Reshaping a minibinder against ribosomal protein bS6

The target is small ribosomal subunit protein bS6 from the PVC group of bacteria: MNKYEALIIFREDLKDTDWETAVAAVESEIQRLDGSVSSTTRLGKREFARPLQKQLSGHYGLMAFELAGDKVAPLLARLKLDERVFRVQVVTAPPVPSAPLAPKQEMAKVEEEEEEDDGVSE

The starting design is an 89-residue helical minibinder: SEKYYMDATYNILKNNPDKVIPRELEVIDEAKRIFDANGGKLDGFKSPESQELLFLFIDAIDNFLPYATEDQAEKLLAMMFPIARILAQ

A model of the two together, with the target as the first chain:
Amino acid sequence: MNKYEALIIFREDLKDTDWETAVAAVESEIQRLDGSVSSTTRLGKREFARPLQKQLSGHYGLMAFELAGDKVAPLLARLKLDERVFRVQVVTAPPVPSAPLAPKQEMAKVEEEEEEDDGVSE
Amino acid sequence: SEKYYMDATYNILKNNPDKVIPRELEVIDEAKRIFDANGGKLDGFKSPESQELLFLFIDAIDNFLPYATEDQAEKLLAMMFPIARILAQ
């Protein structure tokens, strides 16, 4: 299981209730692939910087989820068939950058490698 | 860092003006000015106007992605998602 984020843009002509349905379909597909959705944030309907002839705006959402790495391509393929989805981008979610309390001595000390602020770890 | 990816994104888009329209260039110039004035950090985009600028910046990145090399796309997406996370707060 890996952590991912998706920026999803739904087509301009969705009503508010259609947005919830469109998001639920994406969430359901992730669940069908044995993943889980951690959060979904509605960023709202925003105009594009460039009119794309048929679309002047879109409904933006940011979704955080967990999924097996070999299921990401099937997920994207299914989403591209959904006529409500205008664009989708997915990245591996980065680790939360923070000063870990005791990251690498580890507790883990030593099972894997060393410390964070040696110039390499974290 | 945010600065590394902002600088990389800025240079990718500015060096390919035949793939970017003037409004998009204005967006990236203004966003970079605000970003640099805020010490190279995204957390200074607090006003509704500056947040709209960030949405337009995401759109400029997304419009360029079909032309991007694999290396360029990595850098562009590495900038897009921190922006999206700021907007989601």

The site is a face of the target's beta sheet, with an adjoining loop running from Phe48 to Arg50. It mixes nonpolar residues such as Leu7, Leu43, Leu62 and Val91 with charged ones such as Glu5, Arg46 and Arg87. The binder meets it mainly through helices 3 and 4. Every structure and outcome here is a computed prediction, with no measurement behind it. Each step is compared with the working design, the best one so far.

Step 1. Is the p.Pro82Lys variant predicted to out-bind the starting design?

Result: Yes, and it becomes the working design. Neither residue at this helix 4 position holds a steady target contact here. Proline disrupts helical hydrogen bonding, so removing it may steady the helix. Elsewhere, binder Arg23, Ile58 and Asn63 gain contacts with target Phe48, Leu7 and Arg50, respectively.

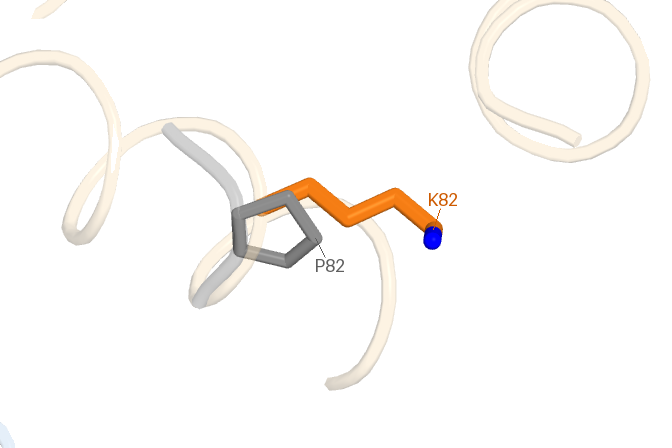
Close-up of p.Pro82Lys, with the old side chain gray and the new one orange; target residues, blue in these views, are too distant to appear. Dashes in these pictures mark polar contacts in a single prediction; the discussion ignores those that don't recur across predictions.

Step 2. Should we expect p.Glu52Gln + p.Ala88Tyr to bind better or worse than the working design?

Result: Predicted binding is far worse. In helix 3, neutral Gln52 gives up the salt bridge to target Arg46 and only grazes it. In helix 4, Tyr88 rests on target Thr41 as alanine does, adding bulk without new partners. Either mutation could be responsible.

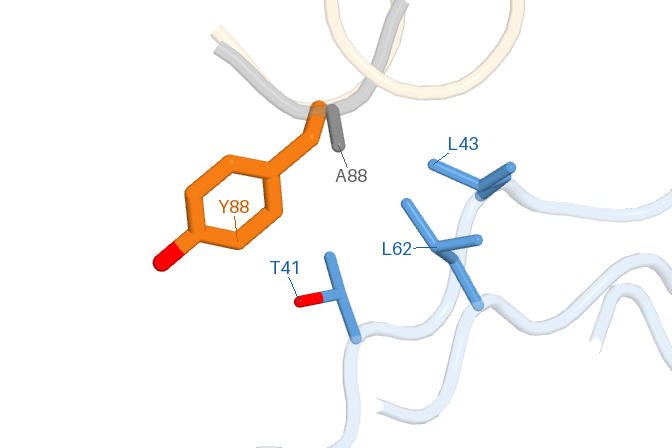
p.Ala88Tyr with target Thr41, Leu43 and Leu62.

Step 3. Is p.Asn38Leu a predicted gain-of-affinity mutation?

Result: Yes, modelled affinity improves, and Leu38 is kept. This helix 2 position has no steady target contact before or after, so the effect is probably indirect, perhaps through leucine's greater liking for helices. Binder Asp59 gains a hydrogen bond to the target's Arg50 backbone and Glu24 settles against Arg50, while Leu65 leaves target Gln89.

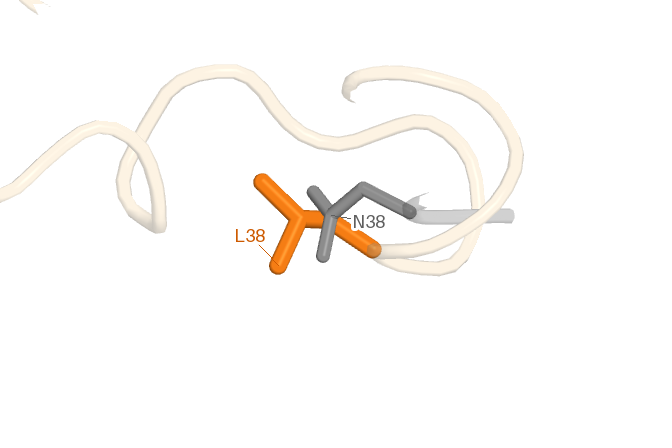
p.Asn38Leu, with no target residue close enough to draw.

Step 4. Would p.Ile21Phe be expected to mature affinity?

Result: No, it erodes predicted affinity. Both side chains lie against target Arg50 from the loop before helix 2, but binder Asp59 loses its bond to that residue's backbone. The larger ring may fit this spot less well.

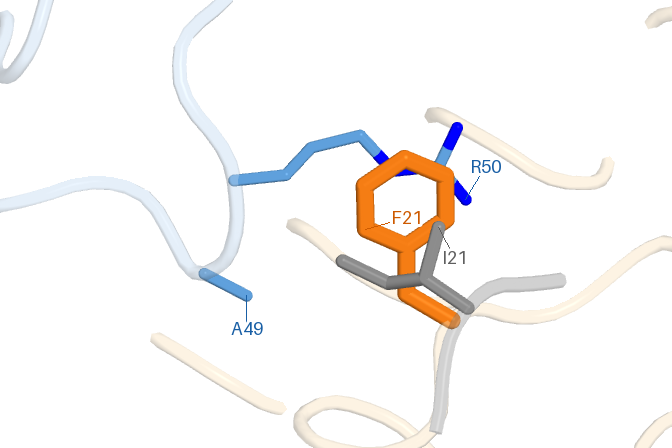
p.Ile21Phe with target Ala49 and Arg50.

Step 5. Does p.Phe55Val + p.Ala84Tyr raise, lower or preserve predicted binding?

Result: It lowers it sharply in the model, which cannot place the binder with confidence. In the working design, Phe55 in helix 3 covers target Leu43, Arg46 and Tyr60, and Ala84 in helix 4 meets target Leu62. Valine may leave a hollow and tyrosine may crowd the sheet, but both ideas are conjecture.

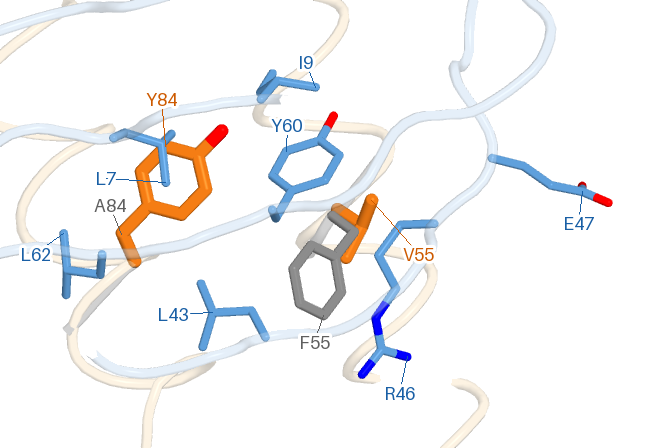
p.Phe55Val + p.Ala84Tyr laid onto the earlier pose, with target residues including Leu43, Arg46, Tyr60 and Leu62.

Step 6. Can p.Glu24Tyr out-bind the working design in the model?

Result: No, it falls far short. Glu24 in helix 2 forms a salt bridge with target Arg50, whereas uncharged tyrosine leans on Ala49 instead. The binder shifts, and its Lys19 and Asp59 lose their hydrogen bonds to Arg50. The charge pair probably helps hold this end in place.

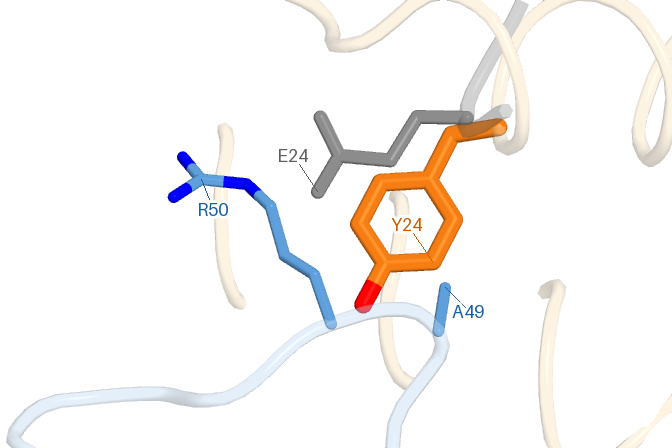
p.Glu24Tyr with target Ala49 and Arg50.

Step 7. Would p.Glu74Arg be predicted to bind better or worse?

Result: Neither; it is about the same and is not kept. Glu74 in helix 4 has no steady target contact, and arginine only brushes target Glu114. So slight an encounter between opposite charges seems to add little.

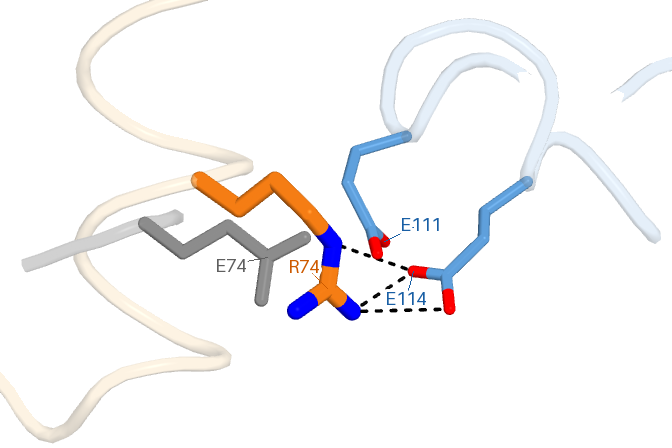
p.Glu74Arg with target Glu111 and Glu114.

Step 8. Does p.Ile34Phe + p.Lys82Ala bring a computed gain in affinity?

Result: No, predicted affinity drops. Neither position, in helices 2 and 4 respectively, steadily touches the target before or after. Binder Glu24 and Asp59 lose some contact with target Arg50, but the contacts do not reveal which mutation matters.

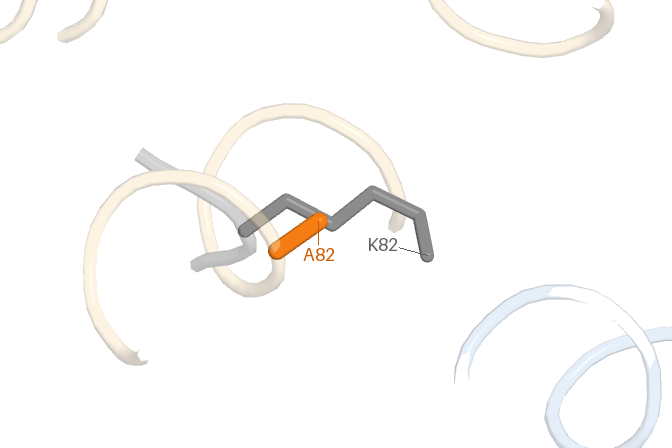
p.Lys82Ala, with no target residue near enough to show.

Step 9. Would the model count p.Phe55Leu + p.Ala88Gly as affinity-maturing?

Result: No, predicted affinity erodes badly. Leu55 still reaches target Leu43, Arg46 and Tyr60 and adds Gly44, while Gly88 keeps only a faint touch on Thr41 and Leu43. The binder shifts, loosening contacts with the target's loop. Losing the flat ring could be the cause, as could glycine's tendency to weaken helices.

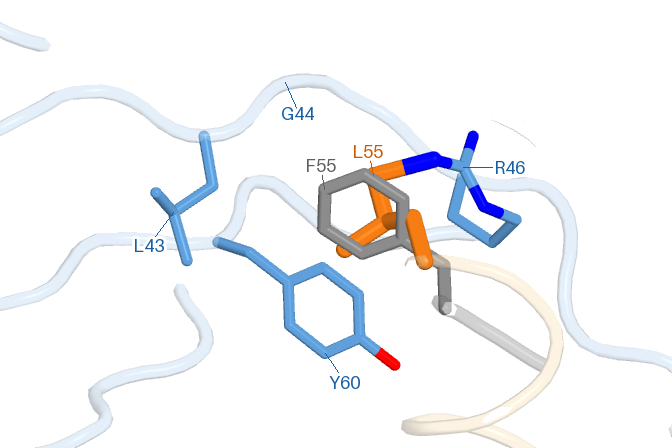
p.Phe55Leu with target Leu43, Gly44, Arg46 and Tyr60.

Step 10. Is binding expected to rise, fall or hold with p.Asp59Gly + p.Met80Leu?

Result: Predicted binding holds, and the working design stays unchanged. Glycine in helix 3 abandons all of Asp59's contacts, including backbone hydrogen bonds to target Ala49 and Arg50 and a salt bridge to Arg87. In helix 4, Leu80 keeps target Leu7 but loses Gln89. The contacts do not explain the tie. Perhaps aspartate's bonds only just repay the cost of shedding water, or leucine compensates.

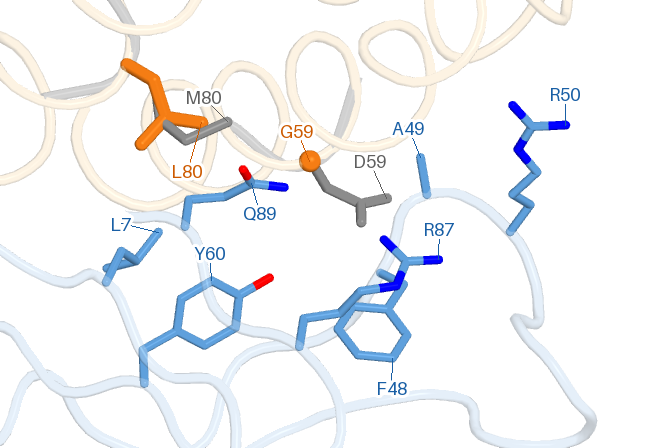
p.Asp59Gly + p.Met80Leu with target residues including Leu7, Ala49, Arg50 and Arg87.

Step 11. Is p.Leu77Asn + p.Ala84Ile expected to out-bind the working design?

Result: No, it falls well behind in the prediction. Both positions lie in helix 4. Asn77 loses leucine's contact with target Gln89 and sets a polar group against Val91. Ile84 reaches target Leu7 and Leu43 as well as Leu62, but more contact can also mean crowding. The two effects cannot be separated.

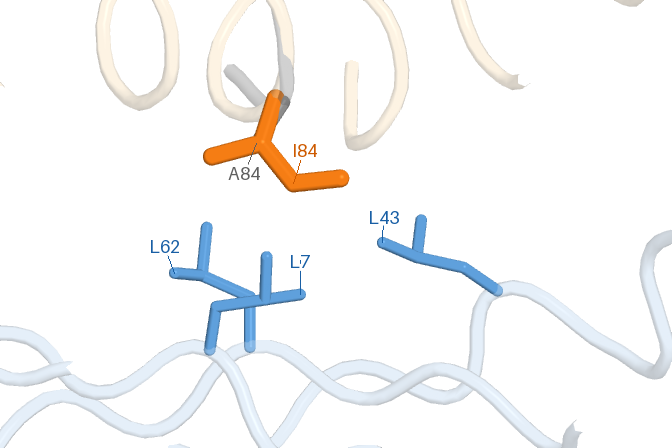
p.Ala84Ile with target Leu7, Leu43 and Leu62.

Step 12. Does p.Gln51Ile bind better or worse in the model?

Result: Neither; it ties and is left behind. This helix 3 position has no steady target contact with either residue, so the added nonpolar surface apparently finds nothing to cover.

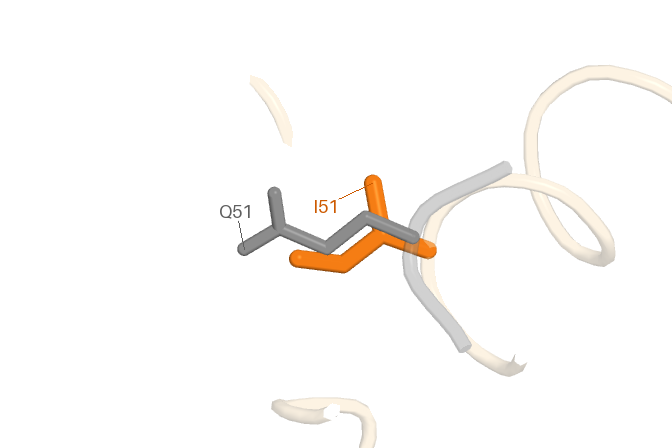
p.Gln51Ile, with no target residue within drawing range.

Step 13. Is a gain in affinity predicted for p.Tyr4Phe + p.Phe81His?

Result: No, predicted affinity falls steeply. Position 4 in helix 1 makes no steady target contact either way. Phe81 in helix 4 spans target Glu5, Ala6, Leu7, Leu62, Gln89 and Val91. Histidine hydrogen-bonds to Glu5 and the Gln89 backbone but loses Leu62. A polar ring on this largely nonpolar patch is the likelier cause, though it is not tested alone.

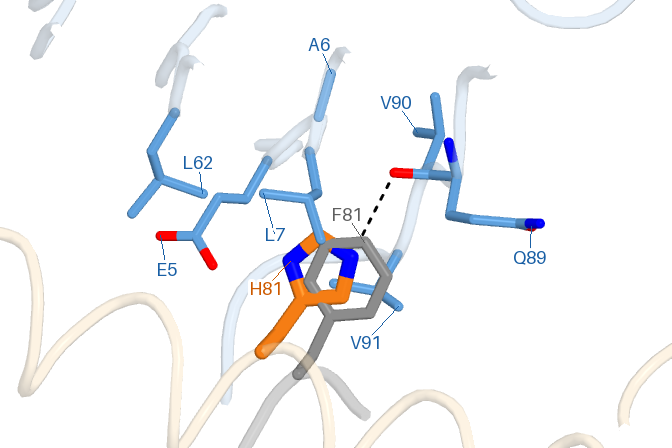
p.Phe81His with target residues including Glu5, Leu7, Leu62, Gln89 and Val91.

Step 14. Would p.Phe55Gln mature the computed affinity?

Result: No, it erodes it severely in the model. Glutamine retains target Arg46 and Tyr60 but loses Leu43. The binder shifts, and its Arg23 and Leu56 leave target Ala49, despite new hydrogen bonds elsewhere. This single mutation shows that position 55 matters on its own. With valine and leucine also appearing in poor variants, the aromatic ring seems important.

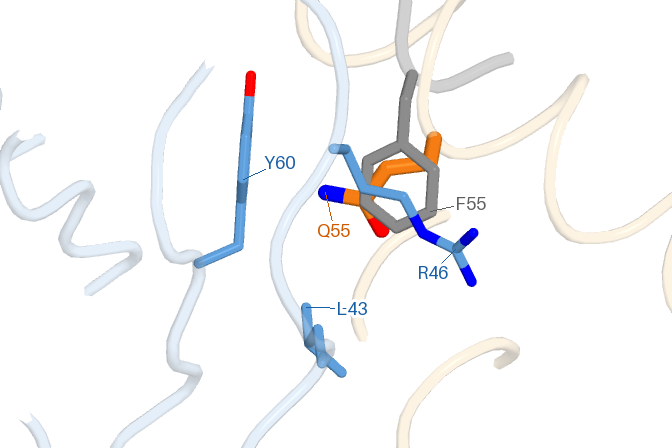
p.Phe55Gln with target Leu43, Arg46 and Tyr60.

Step 15. Does p.Phe81Leu raise, lower or preserve modelled binding?

Result: Predicted binding is much lower. Leucine keeps target Glu5 and Val91 but gives up Ala6, Leu7, Leu62 and Gln89. Alongside the histidine variant, this suggests the spot needs a side chain both broad and nonpolar.

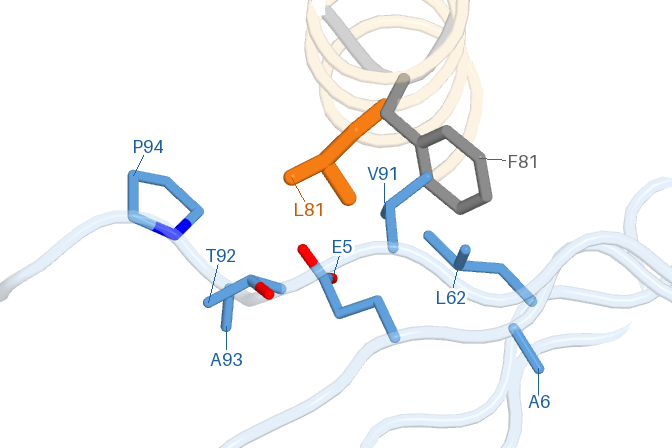
p.Phe81Leu with target residues including Glu5, Ala6, Leu62 and Val91.

Step 16. Can p.Glu24Ile + p.Leu56Tyr beat the working design's predicted binding?

Result: No, it falls far short. Ile24 loses the salt bridge to target Arg50 and finds no other steady partner, while Tyr56 in helix 3 lies on target Ala49 as leucine does. The binder shifts, and its Lys19 and Ile21 release Arg50. This echoes step 6, though Tyr56 may contribute.

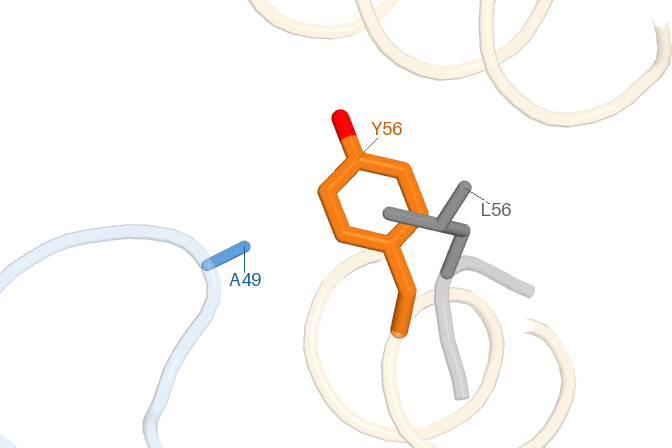
p.Leu56Tyr with target Ala49, the old binder laid onto the new pose.

Step 17. Should p.Ile58Val + p.Ala60Val bind better or worse, by prediction?

Result: Better; modelled binding improves, and both helix 3 mutations are kept. Val58 skims target Leu7 and Tyr60 as isoleucine does. Binder Val60 just reaches target Ala49, where alanine has no steady contact, and binder Arg23 comes away from Ala49. These small adjustments do not clearly explain the gain or credit either mutation.

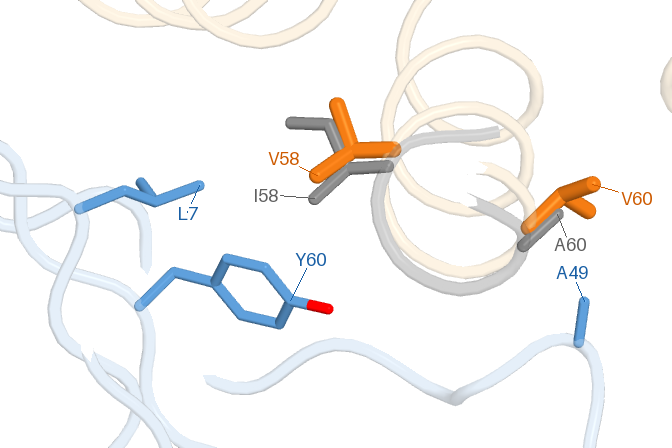
p.Ile58Val + p.Ala60Val with target Leu7, Ala49 and Tyr60.

Step 18. Is p.Asp62Tyr a gain-of-affinity mutation in the model?

Result: No, it reduces predicted affinity. Binder Asp62 in helix 3 forms a salt bridge with target Arg87 and a hydrogen bond with Gln89. Tyrosine lies against both but makes neither bond, so packing alone seems a poor substitute.

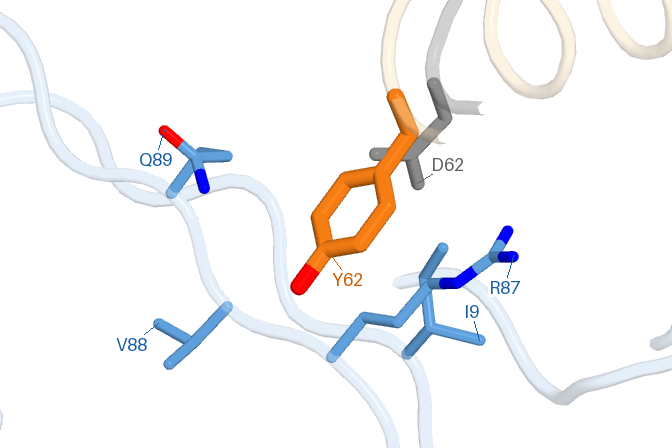
p.Asp62Tyr with target Ile9, Arg87, Val88 and Gln89.

The best design overall carries p.Asn38Leu + p.Ile58Val + p.Ala60Val + p.Pro82Lys and is predicted to bind far better than the start. Its interface is modelled with confidence and includes a salt bridge from binder Lys82 to target Glu113, not seen when the lysine first appears.

Its sequence is: SEKYYMDATYNILKNNPDKVIPRELEVIDEAKRIFDALGGKLDGFKSPESQELLFLFVDVIDNFLPYATEDQAEKLLAMMFKIARILAQ

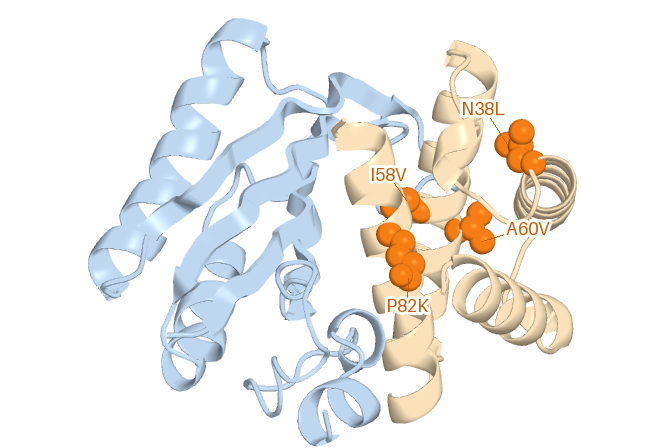
The final complex, with the target pale blue, the binder pale orange and side chains that differ from the start as orange spheres.

For this target, the predictions favor broad, nonpolar rings at two binder positions: Phe55 over target Leu43, Arg46 and Tyr60, and Phe81 over target Leu7, Leu62 and Val91. Around them they favor acids facing the target's arginines: Glu24 for Arg50, Asp62 for Arg87 and, less certainly, Glu52 for Arg46. Binder Asp59 looks replaceable despite its bonds, at least alongside Leu80. Paired mutations tentatively support keeping the binder's Leu77 nonpolar and its Ala84 and Ala88 as alanines.

The predictions argue against shrinking either ring or making it polar, trading the acids at binder positions 24 and 62 for uncharged bulk, or putting phenylalanine at 21. The predicted gains come from leaving the main contacts intact and adjusting the binder's helices around them.